# Substitution by substitution: a nanobody against a bacterial L,D-transpeptidase domain

The target was a bacterial L,D-transpeptidase catalytic domain-containing protein.

Target sequence: MVVHLSEQKAYFYKGKRLVGESTVSTGKPGFSTPPGRYHVISKDRNHVSSEFGDYVDDYGNIVRSNVDARKDPQPRGTRFDGARMPYCMHFNGGYAMHEGYVPRYAASHGCIRVPKGMAQHFFDASPEGMPVIVRE

Starting nanobody, numbered sequentially along the chain: QVQLVESGGGLVQAGGSLRLSCTASGRDFSNYDLAWFRQAPGKEREFLATVDWSTGSTYYMDSVKGRFTISRDKGKNTVYLQMDSLKPEDTAVYYCTADAVLNPNRVYWGQGTQVTVSS

In silico complex, binder last:
């Protein structure tokens, strides 16, 4: 798989043959997705973040939205409700590819967002150890 | 429960200016990106500009850079699109969005406001 940061596109190959492409949304300025040659390290079909999410009350109402649990204080009487990140594939430490909103520009916190539907296709077609190349 | 309400659309002569507003109800937009899109009749929806709510950092598509300015006012929970040097081809429905960057499937859309630029 080859991700072109300047195009906001990913290209999927079988050998040298291009067999798929998708728009993506990579890391926004200040949180850029690092260029490099990586591999799929791990896969999690129904990933729930331990770091990003909401603080919710006992009735499930959002008390504080869209938080980083390591930085944002937890209000009393709330619990952490982790963000869903379906079809998650890690390729470089904490950097991953997963389903998310793709607005046609780099908008993420560093991960590569893939549109609904295509995220599943990429996940199902990508074994652990598959090359992930991120370039300009 | 986030609601986005666009306003400030209308009819304007070519060469004129409009300021669109998008007021969000409910909550703090820390770690959200706010953006403006437009859709002309028979065309695909087009991204125009975005602002990071927390930092104020902006990004523009080349097609509007220099003519359109996105900004926000945290006190009023509002994002603006200042549109200058308007052309008939800017005629479209304009939409505001809020993207919860840390919750990658959480995005909110307004209902849109019509902008019509006459010759």
């Amino acid at each position: 798989m080859v991700v072109h940061l300047s195009e906001q596109k990913a290209y999927f190959y079988k050998g040298k043959r291009l067999v798929g492409e998708s728009t993506v949304s990579t890391g926004k300025p200040g949180f850029s997705t690092p260029p490099g040659r990586y591999h799929v390290i791990s896969k999690d079909r129904n990933h729930v973040s331990s770091e990003f999410g909401d603080y919710v009350d006992d009735y499930g109402n959002i008390v504080r939205s869209n938080v980083d649990a390591r930085k944002d204080p937890q209000p009393r009487g709330t619990r952490f409700d982790g963000a869903r990140m379906p079809y998650c594939m890690h390729f470089n430490g904490g950097y991953a590819m997963h389903e998310g909103y793709v607005p046609r520009y780099a908008a993420s916190h560093g991960c590569i967002r893939v549109p609904k539907g295509m995220a599943q296709h990429f996940f199902d077609a990508s074994p652990e150890g598959m090359p992930v190349i991120v370039r300009e | 429960q986030v609601q986005l309400v666009e306003s400030g659309g209308g009819l304007v002569q070519a060469g004129g200016s409009l300021r669109l507003s998008c007021t969000a109800s409910g909550r703090d937009f820390s770690n959200y990106d706010l953006a403006w899109f437009r859709q002309a009749p028979g065309k695909e929806r087009e991204f125009l500009a975005t602002v990071d709510w927390s930092t104020g950092s902006t990004y523009y598509m080349d097609s509007v850079k220099g003519r359109f300015t996105i900004s926000r006012d945290k006190g009023k929970n509002t994002v603006y699109l200042q549109m200058d040097s308007l052309k008939p081809e800017d005629t479209a429905v304009y939409y505001c969005t809020a993207d919860a960057v840390l919750n990658p499937n959480r995005v909110y859309w307004g209902q849109g406001t019509q902008v019509t630029v006459s010759s």

Every structure and outcome here reflects a computational prediction of the interface, and none was measured in a laboratory.

## Round 1: W53F, L102Y, N103L

The binder was altered by W53F, L102Y and N103L, and its predicted grip on the target stayed about the same. In CDR3, Tyr102 kept the leucine's contacts and added a hydrogen bond to target Lys71. Leu103 traded the asparagine's hydrogen bonds with target Asn66 for packing against that residue and Gly53. CDR2 position 53 made no lasting contact either way. Gains and losses may have cancelled, and the starting design remained the baseline.

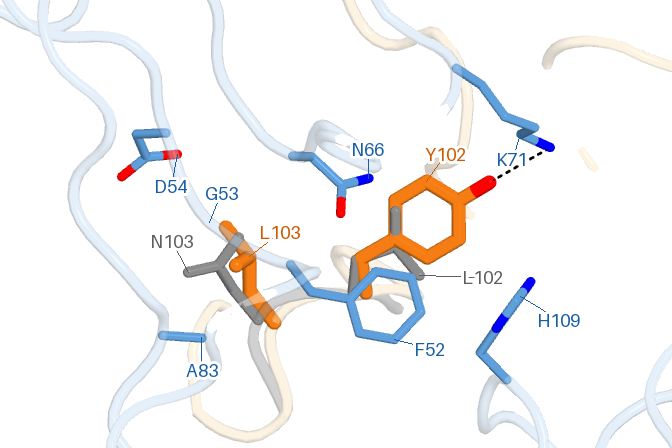
L102Y and N103L, with old side chains gray and new ones orange, beside target residues in blue, including Phe52, Asn66 and Lys71. Dashes in these pictures mark polar contacts in a single prediction; the text follows the consensus of the predictions, so the two can differ.

## Round 2: A35V, N105A

The predicted effect of A35V with N105A was strongly unfavorable for binding. Ala35 in CDR1 had only grazed target Tyr105, while Asn105 in CDR3 had hydrogen-bonded to target Glu99. The variant could not be placed reliably on the target, so the loss of that polar side chain was only a possible cause. Both substitutions were dropped.

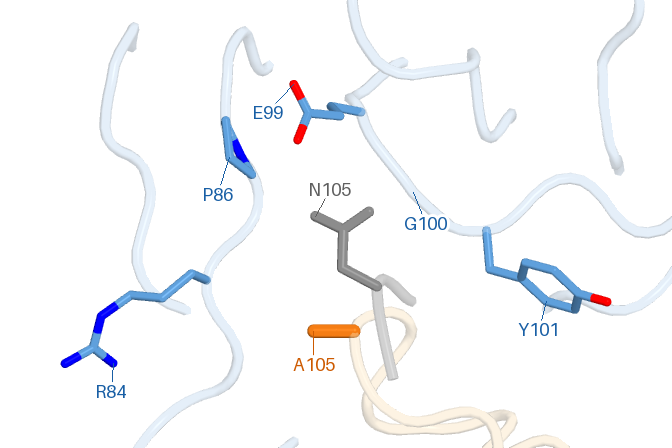
N105A near target Glu99, Gly100 and Tyr101.

## Round 3: L102Y, V107F

In the model, L102Y with V107F appeared to boost binding. Val107 in CDR3 had rested against target Tyr101, and the larger phenylalanine also reached target Pro103, plausibly covering more of this ring-rich loop. Tyr102 held on to target Phe52, Asn66, Val67 and Asp68 but left His109. In the framework, Trp109 gained a hydrogen bond to target Tyr101, and Phe37 met target Tyr105. The pair entered the baseline.

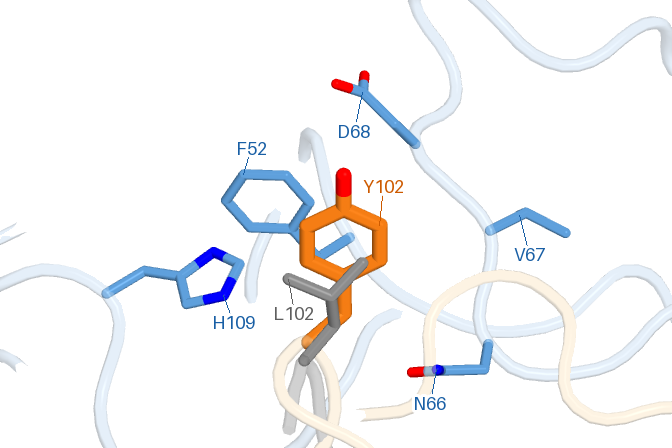
L102Y among target Phe52, Asn66, Val67, Asp68 and His109.

## Round 4: N103A, F107S

The expected effect of N103A and F107S on affinity was severely detrimental. The pair removed the amide that had bonded to target Asn66 and the ring that had covered target Tyr101 and Pro103. No trustworthy bound arrangement emerged, perhaps because trimming both side chains left CDR3 too little to hold with. The baseline stood.

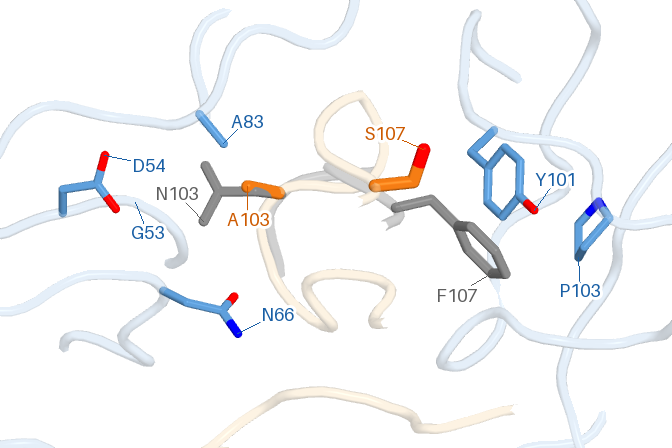
N103A and F107S with target Asn66, Ala83, Tyr101 and Pro103.

## Round 5: L34M, T55G

After L34M and T55G, predicted affinity was greatly improved. Neither position 34 in CDR1 nor 55 in CDR2 touched the target consistently, before or after, so direct contacts did not explain the gain. Methionine may have adjusted internal packing, or glycine may have eased a turn. Elsewhere, binder Tyr32 and Thr50 gained hydrogen bonds to target Ser65 and Lys28, respectively, while binder Asp52 lost its salt bridge to that lysine. Both substitutions were carried forward.

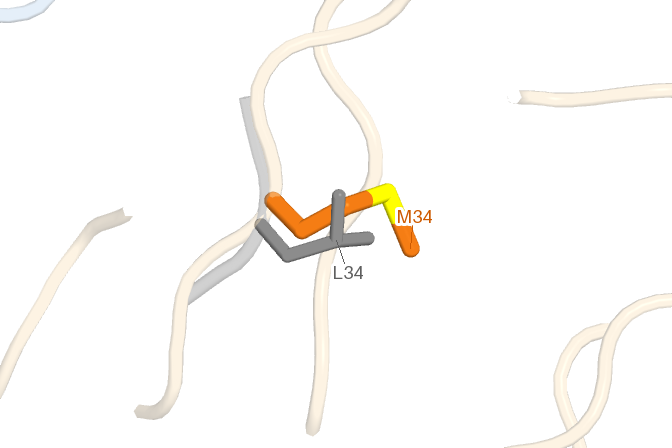
L34M, with no target residue near enough to be drawn.

## Round 6: A100G, N103L

A100G and N103L made the binder inferior to the baseline in predicted binding. Asn103 had leaned on target Ala83, and leucine extended that contact to Gly53, Asp54 and Asn66. However, Gly100 lost the alanine's backbone hydrogen bond to target Asn66, and binder Asn105 lost its bond to target Glu99. A more flexible CDR3 may have outweighed the extra packing, and neither change was kept.

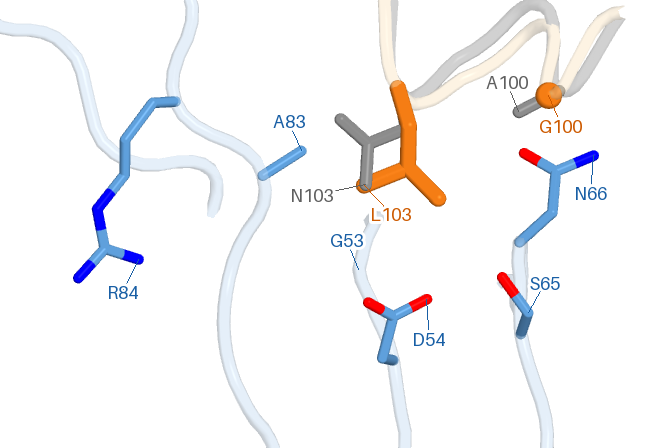
N103L and A100G beside target Gly53, Asp54, Asn66 and Ala83.

## Round 7: W53F, S54L, N103L

The binder received W53F, S54L and N103L, and its modelled grip tightened. Phe53 settled against target His109, which the tryptophan had only brushed. Leu54 reached target Phe31 and His109, where serine had made no stable contact, and Leu103 again spread from target Ala83 to Gly53, Asp54 and Asn66.

W53F and N103L had appeared earlier without a net gain, which suggested that Leu54's nonpolar contact with the target's rings mattered, although it was never tested alone. All three joined the baseline.

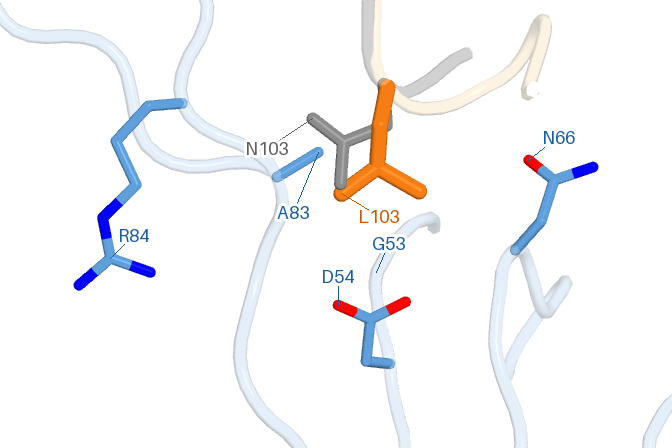
N103L with target Gly53, Asp54, Asn66, Ala83 and Arg84.

## Round 8: F53W, Y102F

F53W with Y102F was computed to be highly unfavorable for binding. Trp53 still lay against target His109, and Phe102 retained the tyrosine's contacts with target Phe52, Asn66 and Val67. Binder Thr50 stopped packing against target Lys28, but the contacts scarcely accounted for so large a drop. The baseline was retained.

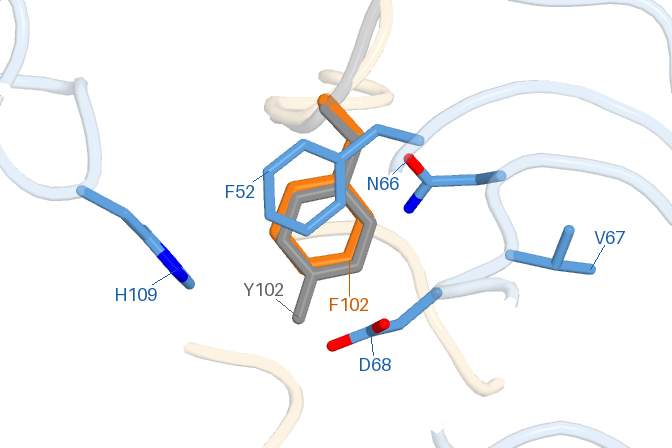
Y102F beside target Phe52, Asn66 and Val67.

## Round 9: V51A, Y102P

According to the prediction, V51A with Y102P appeared to compromise binding severely. Pro102 kept only target Phe52, losing Asn66 and Val67. Proline has no backbone NH and restricts loop shape, either of which could explain the missing backbone hydrogen bond to target Asn66. In CDR2, Ala51 lost a marginal contact with target Lys28, and neighboring Thr50 also let go of that lysine. The pair was discarded.

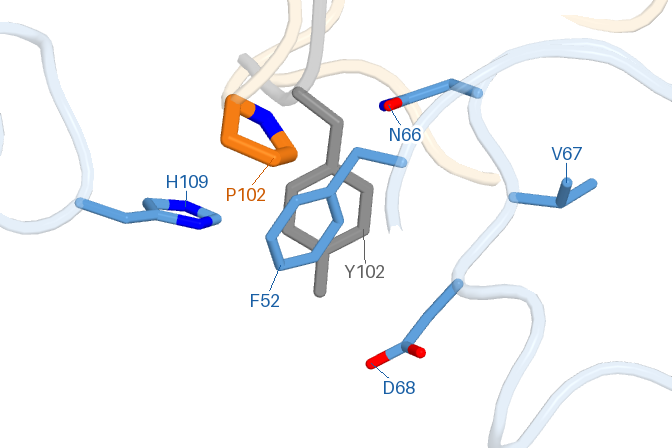
Y102P near target Phe52, Asn66 and Val67.

## Round 10: Y102L, F107Y

For predicted affinity, Y102L with F107Y was very detrimental. Leu102 exchanged contact with target Val67 for His109. Tyr107 stayed on target Tyr101 but no longer met Pro103, suggesting that even an added hydroxyl could disturb the fit there. Binder Asp33 and Thr50 also lost hydrogen bonds, and the baseline did not change.

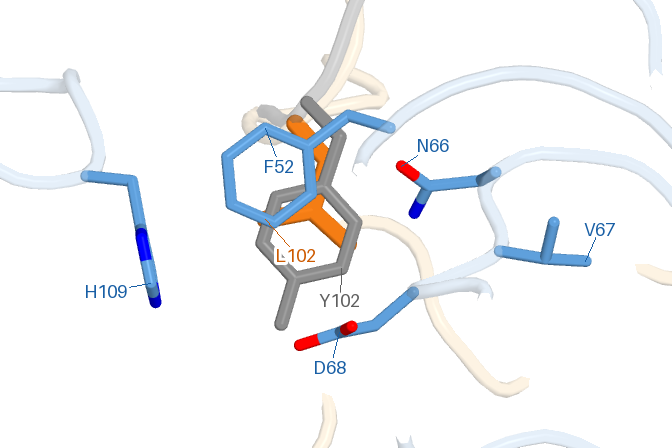
Y102L with target Phe52, Val67 and His109.

## Round 11: Y102L, F107L

Following Y102L and F107L, computed affinity was sharply reduced. Leu102 touched target Asp68 and His109 instead of Val67, and Leu107 kept target Tyr101 but not Pro103. The binder's Phe53 and Leu54 also came away from the target. Leucines apparently could not replace this pair of aromatic rings, and neither was adopted.

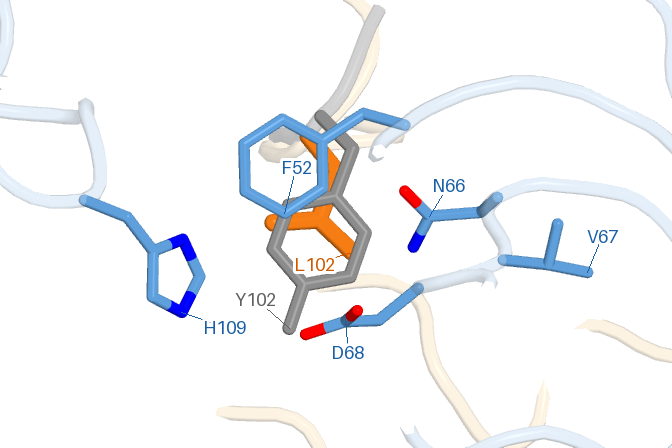
Y102L amid target Phe52, Asn66, Asp68 and His109.

## Round 12: N31L, L54F, Y59L

N31L, L54F and Y59L left the binder far inferior to the baseline in modelled binding. Leu31 in CDR1 lay against target Asn66 and Val67 but could not reproduce the asparagine's side-chain hydrogen bonds to the backbone of Ser65 and Asn66. Phe54 kept target Phe31 and lost His109, while Leu59 preserved contact with target Pro29. Giving up well-placed polar bonds may have been costly. All three were set aside.

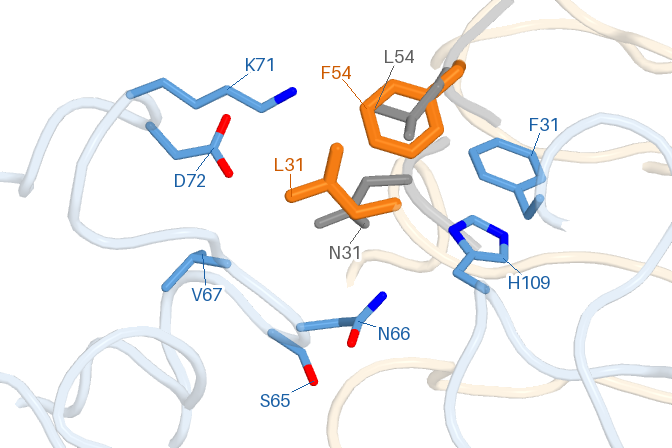
N31L and L54F with target Phe31, Ser65, Asn66 and His109.

## Round 13: A35S, Y59F, D99I

The binder was changed by A35S, Y59F and D99I, and its predicted hold loosened greatly. Ile99 in CDR3 gave up the aspartate's salt bridge with target Arg113 for packing against target Tyr101, and Phe59 slipped off target Pro29. Ser35 gained a hydrogen bond to target Tyr105, probably too little to offset these losses. The baseline stayed in place.

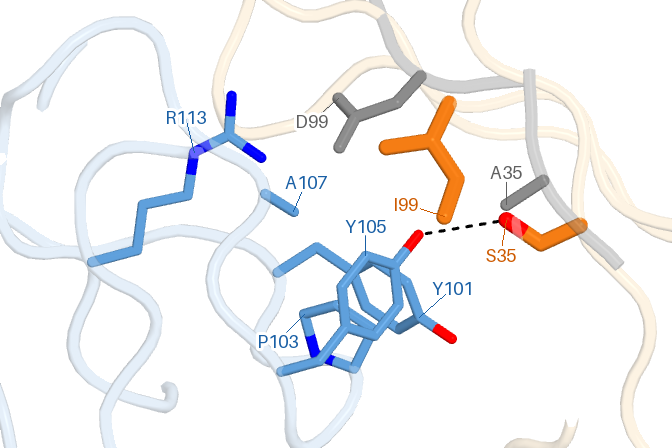
D99I and A35S near target Tyr101, Tyr105 and Arg113.

## Round 14: V101S, L103W

The modelled effect of V101S with L103W was unfavorable for binding. Ser101 replaced the valine's packing against target His109 with a hydrogen bond. Trp103 reached target Gly82 and Arg84 and bonded to Asp54, but left Asn66. Binder Thr50 lost target Lys28 and Tyr105, so a wider local footprint may have come at the expense of fit elsewhere. Neither substitution was kept.

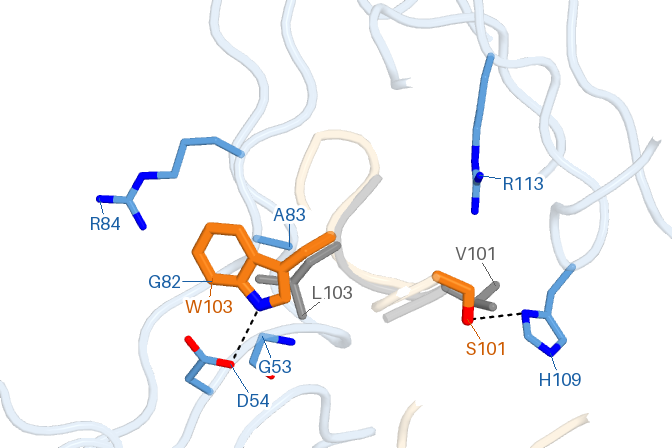
L103W and V101S beside target Asp54, Gly82, Arg84 and His109.

## Round 15: Y32Q, V101T

In the calculation, Y32Q with V101T appeared to weaken binding drastically. Gln32 preserved the hydrogen bond to target Ser65 but lacked the ring's packing against Ser65 and Asn66. Thr101 added bonds to target His109 and, through its backbone, Arg113, yet binder Asn31, Asp33 and Thr50 lost hydrogen bonds. Weaker CDR1 contacts plausibly contributed, and the baseline was unchanged.

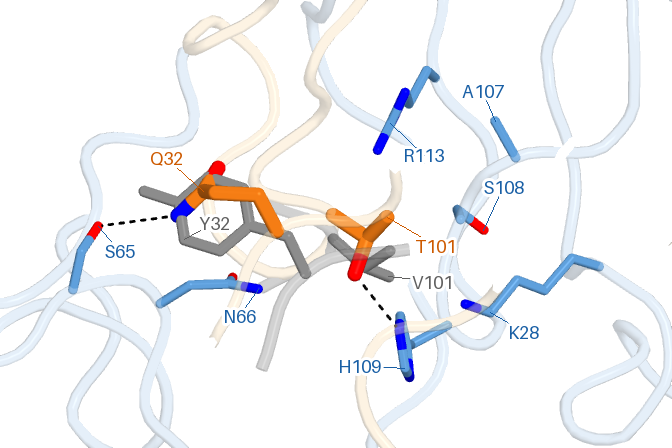
V101T and Y32Q with target Ser65, Asn66, His109 and Arg113.

## Round 16: L103N, F107I

The effect of L103N and F107I on affinity was predicted to be strongly detrimental. Asn103 retained only target Ala83, and Ile107 only target Tyr101. Binder Asn105 and Trp109 also lost their hydrogen bonds to that tyrosine, suggesting that reduced packing unsettled nearby polar contacts. The pair was not carried forward.

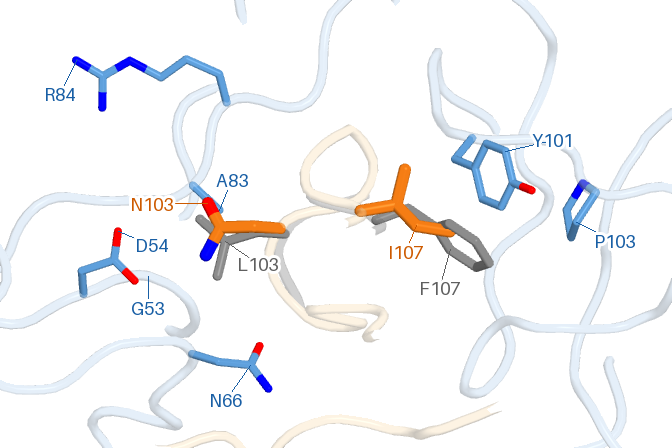
L103N and F107I near target Asn66, Ala83, Tyr101 and Pro103.

## Round 17: Y59N, N105V

Expected affinity after Y59N and N105V was much reduced. Asn59 still touched target Pro29. Binder Asn105 had hydrogen-bonded to target Glu99 and the backbone of Tyr101 while resting on Gly100, whereas valine merely lay against Glu99. A nonpolar group probably suited this polar site poorly. The baseline held.

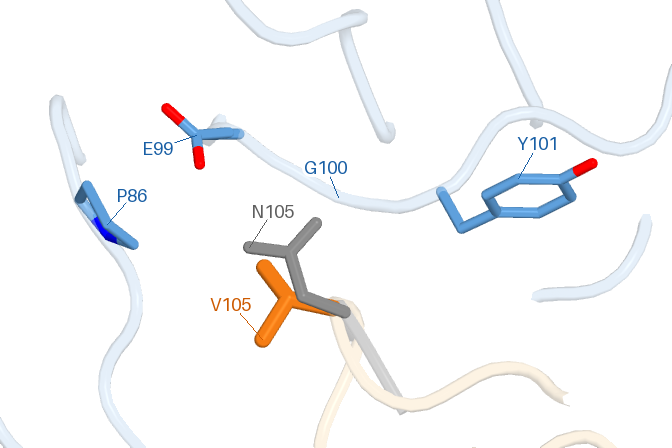
N105V beside target Pro86, Glu99, Gly100 and Tyr101.

## Round 18: D33Y, N105L

D33Y and N105L were predicted to make binding far inferior to the baseline's. Tyr33 leaned on target Lys28 but forfeited the aspartate's salt bridge to it and hydrogen bond to target His109. Leu105 touched target Arg84, Pro86 and Glu99 without the asparagine's hydrogen bonds. Packing seemed a poor exchange for polar pairing, and both were rejected.

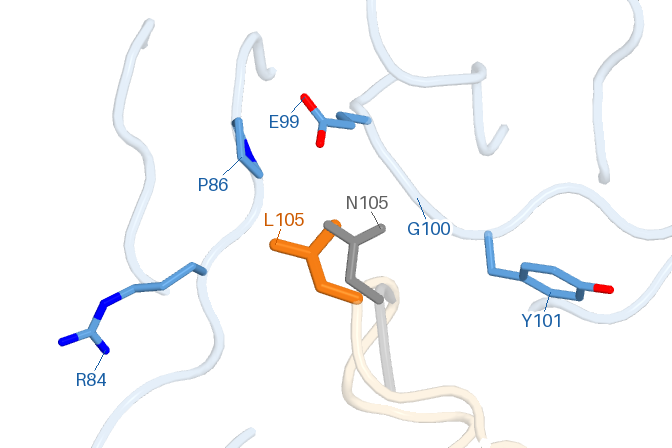
N105L among target Arg84, Pro86, Glu99 and Tyr101.

## The final design

The best design came from round 7 and carried L34M, W53F, S54L, T55G, L102Y, N103L and V107F. Its interface was modelled with confidence, and its predicted binding was far better than the starting nanobody's.

Final sequence: QVQLVESGGGLVQAGGSLRLSCTASGRDFSNYDMAWFRQAPGKEREFLATVDFLGGSTYYMDSVKGRFTISRDKGKNTVYLQMDSLKPEDTAVYYCTADAVYLPNRFYWGQGTQVTVSS

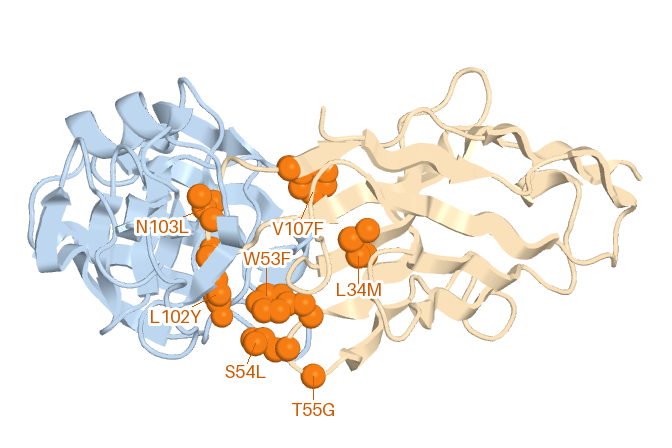
The whole final complex, with the target pale blue, the binder pale orange and side chains that differ from the start as orange spheres.

## What the target wanted from a binder

The predictions favored a CDR3 that combined bulky side chains with specific polar ones. Tyr102 lay against target Phe52, Asn66 and Val67, Leu103 covered the patch around target Gly53 and Ala83, and Phe107 spanned target Tyr101 and Pro103. Alongside them, binder Asp99 paired with target Arg113, and binder Asn105 bonded to target Glu99. The binder's Pro104 and Arg106 also engaged the target but were never varied.

In CDR1, the favored residues were an amide at 31 and a tyrosine at 32 for target Ser65 and Asn66, and an acid at 33 for target Lys28. In CDR2, they were the nonpolar Phe53 and Leu54, which together covered target His109 and Phe31. Binder Met34 and Gly55 helped as a pair without steady contacts of their own.

Because substitutions always came in groups, lessons about single positions remained inferences. Within that limit, the predictions argued against replacing binder Tyr102 or Phe107, even with close relatives, against making Val101 polar, and against trading the polar side chains at 31, 33, 99 or 105 for hydrophobic packing.